The starting design is a 118-residue nanobody that sits across several strands and neighbouring loops of its target, a fruit body lectin from the fungus Fibularizoctonia psychrophila. Every structure and binding effect described here is computed, not measured.

Target sequence: MSYKISLRLYQTNPDAFFHVVEQTCLTKGHWSKVDGVMTLNMENSGTSGTVRLKSDTGEIFVIVVGVHNYKRWCDIVTDVKHDTGASLNPEYYDGGRRASQREKQLSSFHLDNAKGRKCEIRYYNEEGNDLKANIIMG

Starting design: EVQLVESGGGLVQAGGSLRLSCAASGFLVDNYMMGWYRQAPGKQRVVVASILSFGSTNYPDSVKGRFTISRDNAKNTVYLQMNSLKPEDTAVYYCAKYDQDTGRIIHWGQGTQVTVSS

The two are predicted to dock like this:
Amino acid sequence: MSYKISLRLYQTNPDAFFHVVEQTCLTKGHWSKVDGVMTLNMENSGTSGTVRLKSDTGEIFVIVVGVHNYKRWCDIVTDVKHDTGASLNPEYYDGGRRASQREKQLSSFHLDNAKGRKCEIRYYNEEGNDLKANIIMG
Amino acid sequence: EVQLVESGGGLVQAGGSLRLSCAASGFLVDNYMMGWYRQAPGKQRVVVASILSFGSTNYPDSVKGRFTISRDNAKNTVYLQMNSLKPEDTAVYYCAKYDQDTGRIIHWGQGTQVTVSS
């Protein structure tokens, strides 16, 4: 059964500008974009993708979304220096250091970076195979 | 052409209520995230309410429980109901439309003054 996760970014602080600088996915997935909606297309459950956001101030947030055991999950990673989405995404699998976050199957998550900026992801369609979430960057 | 026209500002006593309206043209308000912002003298413009296209709302702690954003899709209008007003709520209030591609605000209204007397 194929899965889609559609994401839209909102930035509520008008004095900061984040833009997408990288999108990655594991095998058998791809990203597409239509009208500001970024969609991770997955052929099966058990895969994930990343979106890296970078601001003009050099702040970075990596948004991670996927499907584990037929349920959506999400994570946010920030204050990264040298990691890429390609190096980060596998850390969720095969006993990797981030595997527990995938296993939680969260429908929302948030964190602050070292500068106190909050990023939140929240699914508003969190069931089935056509999943939808918003990213709110403070 | 996108236009946002705020109205409903004025002078109100502390503890009072006020309802702001944002009449929109050039787009449908239920297709976009919309927000209310305020700017006090000498301060930055900050978000006080937002509403997503599917209706979910968000508020900072300073106004949570007192302010309510809503919309009337038939009138293509976004509202801000402000209750239990305090002198520190005194500001120019702006309606904003978020761009779907970048998620940034690229359209502001002209603003409406709200003054809360003690």

Residues are numbered sequentially along each chain, not by an antibody scheme. The binder's CDR3 loop runs alongside target R8 to T12, with its backbone hydrogen-bonding to R8 and Q11. Binder M33, L52 and Y98 gather around target Y10, while framework residues Y37 and W108 rest against target P14.

Round 1 tries L52G, removing a CDR2 side chain that touches target Y10. Predicted binding goes down relative to the reference, the best design so far. No reliable pose emerges, but glycine plausibly leaves the tyrosine ring without some of its nonpolar cover.

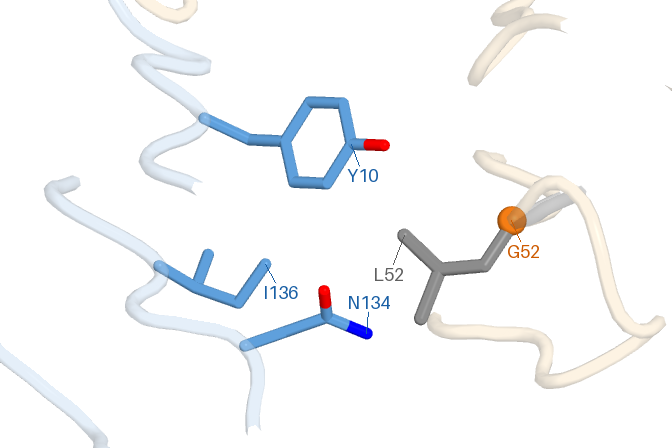
L52G overlaid on the reference pose, with the old side chain gray, the new residue orange, and target Y10, N134 and I136 blue. The close-ups each come from a single predicted structure, whose polar contacts are dashed; the text goes by what most predictions agree on, which may be fewer bonds.

Round 2 makes Q100E in CDR3, where glutamine lies against target R8 and hydrogen-bonds to it through the backbone. After this substitution, the binder is expected to bind far more loosely. Glutamate beside arginine looks attractive on paper, and with the variant's placement uncertain, the contacts do not explain the loss.

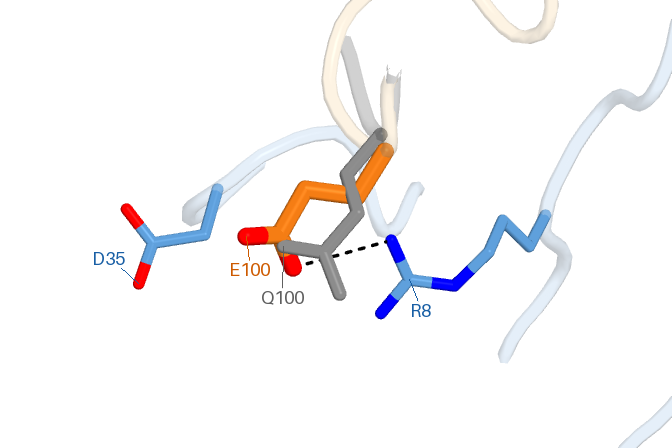
Q100E beside target R8 and D35.

Round 3 brings R104W to a CDR3 arginine that leans on target Q11 and F17. The computed effect on binding is a large reduction. New contacts cannot be assigned, though a broad, rigid indole may fit poorly where a flexible chain lay.

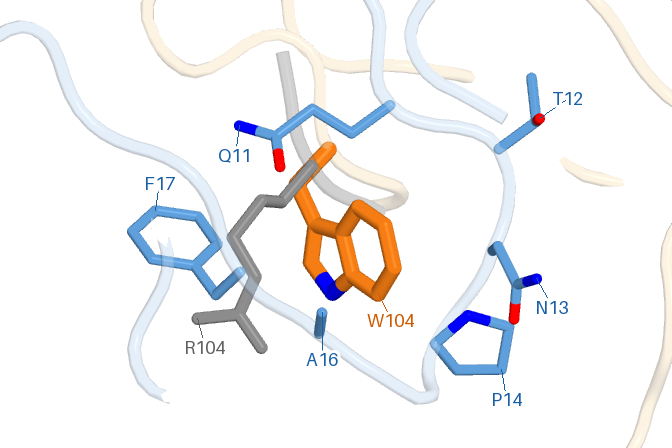
R104W with target Q11, P14 and F17.

Round 4 tests R104L at the same contact with target Q11 and F17. With leucine in place, the target is predicted to be held more weakly. The geometry is unresolved, but nonpolar surface alone seems not to replace arginine's reach or charge.

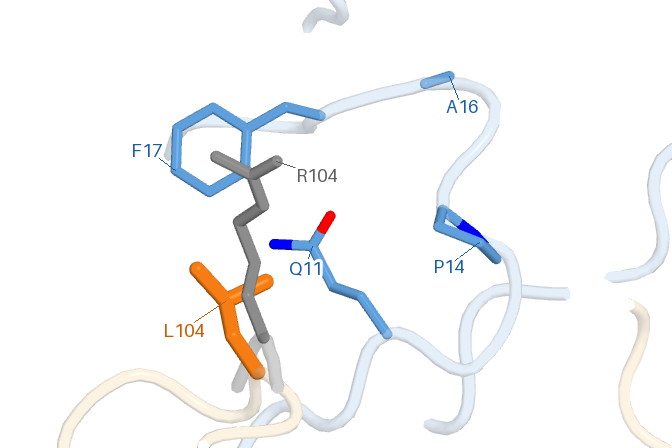
R104L near target Q11, P14, A16 and F17.

In round 5, D101Y replaces a CDR3 aspartate that hydrogen-bonds to the backbone of target G36. The prediction is a major setback, with no dependable bound arrangement. Tyrosine probably cannot reproduce that short polar link, and its ring may crowd the target loop.

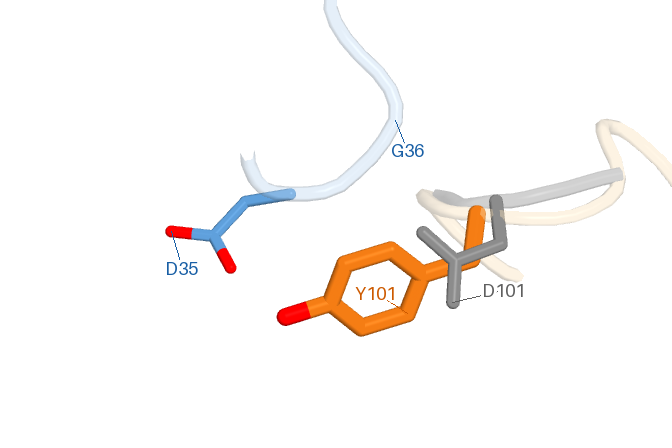
D101Y overlaid on the reference pose, beside target D35 and G36.

Round 6 swaps the arginine against target Q11 and F17 for valine, R104V. Modelled binding falls sharply, and the binder finds no clear position. Valine is short and branches right beside the backbone, so it may both lose the contact and disturb the loop.

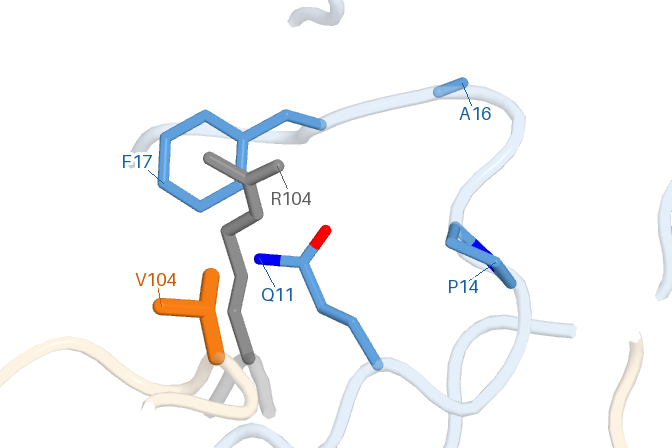
R104V with target Q11, P14, A16 and F17.

Round 7 introduces G103S, where CDR3 makes a backbone-to-backbone hydrogen bond with target Q11. Afterward, the predicted grip is much looser. There is no trustworthy structure to inspect, but this close approach may need glycine's small size or its unusual backbone angles.

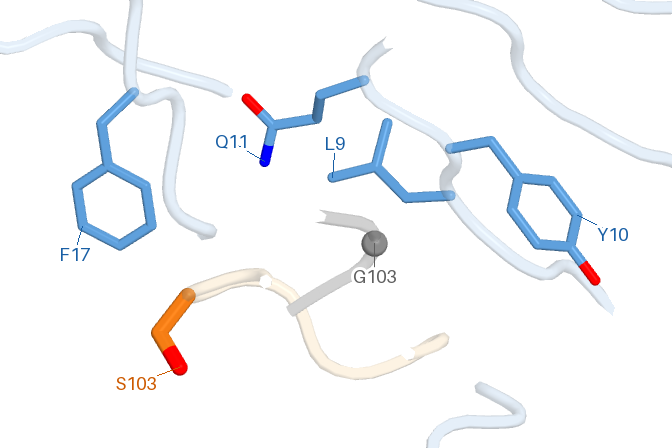
G103S overlaid on the reference pose, near target L9, Y10, Q11 and F17.

Round 8 tries R104I, again changing the side chain that meets target Q11 and F17. The effect is a steep drop in predicted binding, without a settled pose. Isoleucine fares worse than its isomer leucine, which suggests that branching near the backbone carries its own cost here.

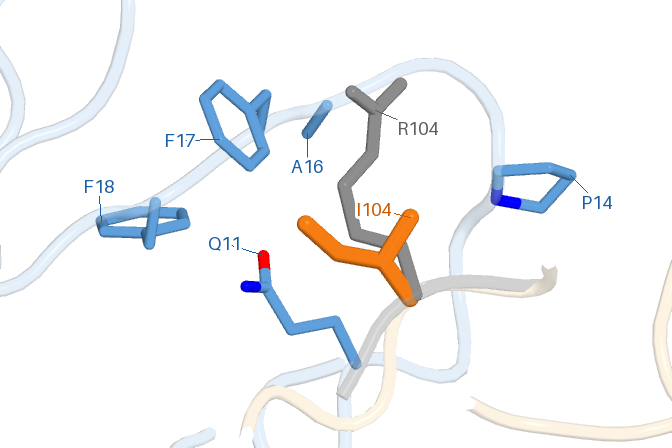
R104I overlaid on the reference pose, near target Q11, P14, F17 and F18.

Round 9 offers target Q11 and F17 a neutral polar neighbour in place of arginine, R104Q. If adopted, it is expected to weaken the hold on the target. Its contacts are uncertain, but glutamine keeps some flexibility while giving up length and charge, which may explain a loss milder than with tryptophan, valine or isoleucine.

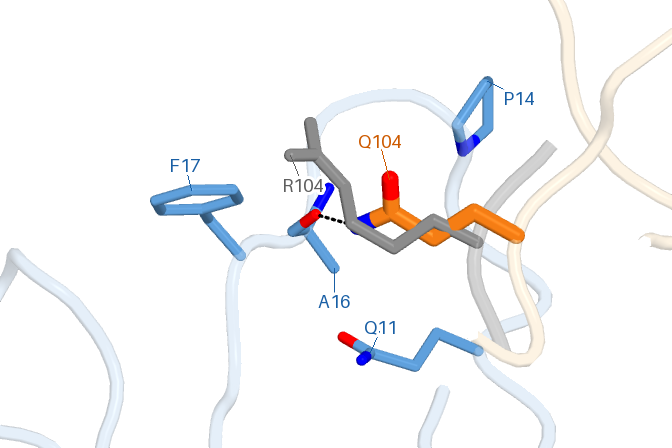
R104Q beside target Q11, P14, A16 and F17.

Round 10 makes Y98E, replacing a CDR3 ring that rests on target Y10 and T12. This is computed to be a severe setback. No convincing complex results; presumably glutamate loses the ring's broad contact and brings a charge that is costly to bury.

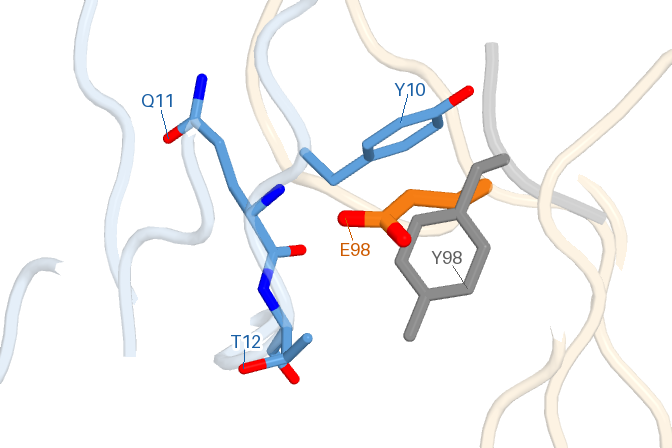
Y98E overlaid on the reference pose, with target Y10, Q11 and T12.

Round 11 puts G103P at the glycine whose backbone pairs with target Q11. Predicted binding heads steeply downward, leaving the pose in doubt. Proline restricts the backbone and has no amide hydrogen to donate, and together with serine it suggests that this spot has little tolerance for a side chain.

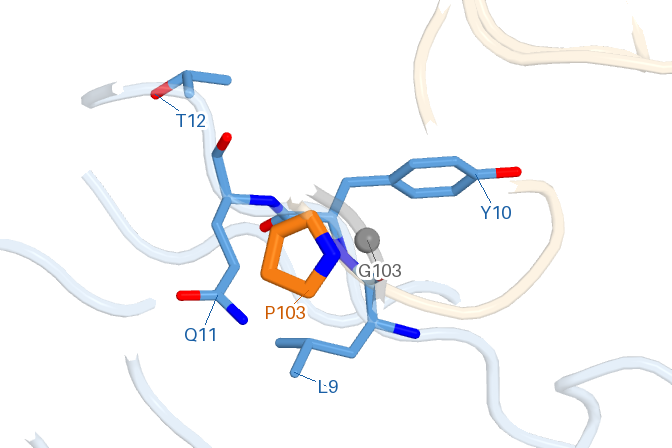
G103P overlaid on the reference pose, along target L9 to T12.

Round 12 tests Y98L, an aliphatic replacement for the ring against target Y10 and T12. After the swap, the modelled binder holds on far more loosely and cannot be placed with confidence. Since both leucine and glutamate lose, the size and flat shape of tyrosine probably matter more than hydrophobicity alone.

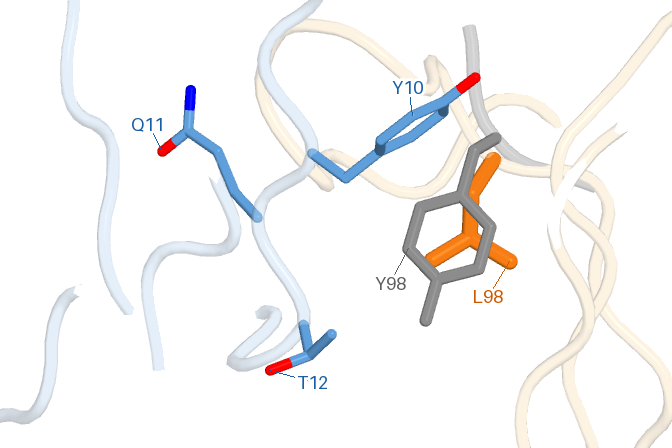
Y98L overlaid on the reference pose, with target Y10, Q11 and T12.

Round 13 makes F54S in CDR2, where phenylalanine contacts target Y124. Judged against the reference, still the starting design, the predicted effect is an improvement, and F54S is carried forward. Serine makes no consistent target contact in this variant, so no new interaction explains the gain. Perhaps the bulky ring was hindering the way the loop settles.

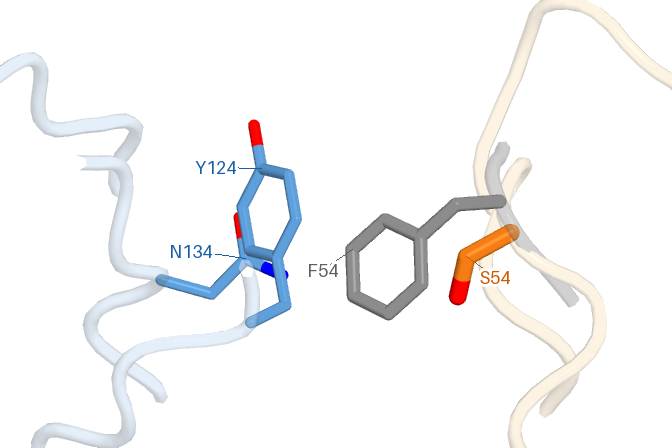
F54S near target Y124 and N134.

Round 14 adds L52F to the new reference, changing the leucine that touches target Y10. With this substitution the target is predicted to be held more tightly, so it stays. Phenylalanine keeps the Y10 contact and also reaches target N134 and I136. A larger, flat side chain appears to span these strands better, consistent with the loss seen for glycine.

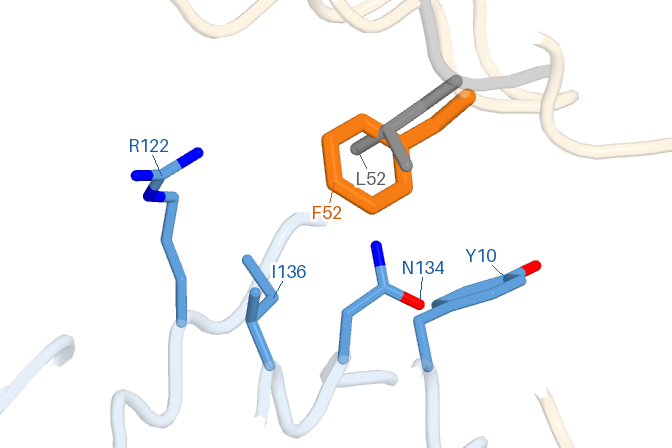
L52F with target Y10, R122, N134 and I136.

Round 15 adds M33D in CDR1, where methionine lies against target Y10. The prediction is an improvement, and the substitution is kept. Aspartate still touches Y10 and now hydrogen-bonds to it, a likely source of the gain, since a carboxylate is a good partner for a tyrosine hydroxyl. Elsewhere, binder V47 gains contact with target T12, and binder N58 with target I136. Binder Q100 shifts its packing from target R8 to D35, and binder F52 loses touch with target N134.

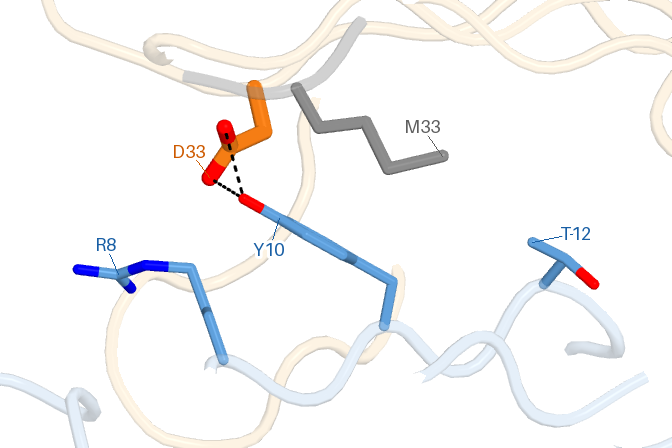
M33D beside target R8, Y10 and T12.

The best design overall combines M33D, L52F and F54S. Its predicted binding is far better than the start's, and its interface is modelled with confidence.

Final design: EVQLVESGGGLVQAGGSLRLSCAASGFLVDNYDMGWYRQAPGKQRVVVASIFSSGSTNYPDSVKGRFTISRDNAKNTVYLQMNSLKPEDTAVYYCAKYDQDTGRIIHWGQGTQVTVSS

In this complex, binder S54 does touch target Y124, and binder Q44 and S56 hydrogen-bond to target D15 and N134, respectively. The starting bond from binder D101 to target G36 is not among the final contacts.

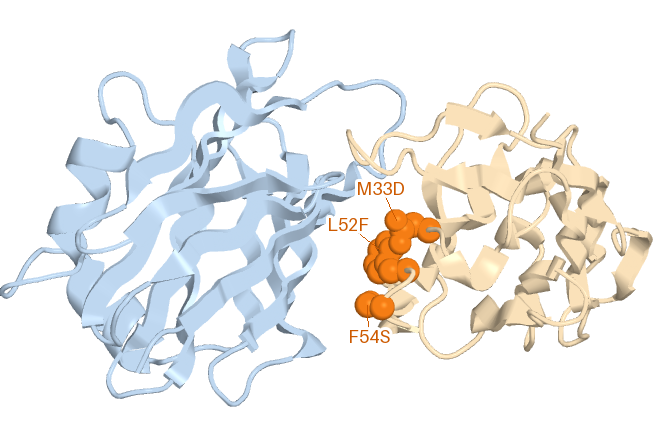
The whole final complex, with the target pale blue, the binder pale orange, and the side chains changed by M33D, L52F and F54S as orange spheres.

The predictions favor a binder that surrounds target Y10 with complementary side chains: a hydrogen-bond acceptor such as aspartate at 33, phenylalanine at 52 reaching across to target I136, and tyrosine at 98 covering target T12 as well. At binder position 54, near target Y124, they prefer small, polar serine to phenylalanine. Framework Y37 and W108, never varied, support the interface at target T12 and P14.

They also favor keeping the tested CDR3 positions as they began, with glutamine at 100, aspartate at 101, glycine at 103 for the backbone pairing with target Q11, and a long, flexible arginine at 104 against target Q11 and F17. The changes to avoid are stripping the side chain from 52, losing the ring at 98, placing glutamate at 100 or tyrosine at 101, adding a side chain at 103, and replacing arginine at 104, especially with a bulky ring or a beta-branched residue.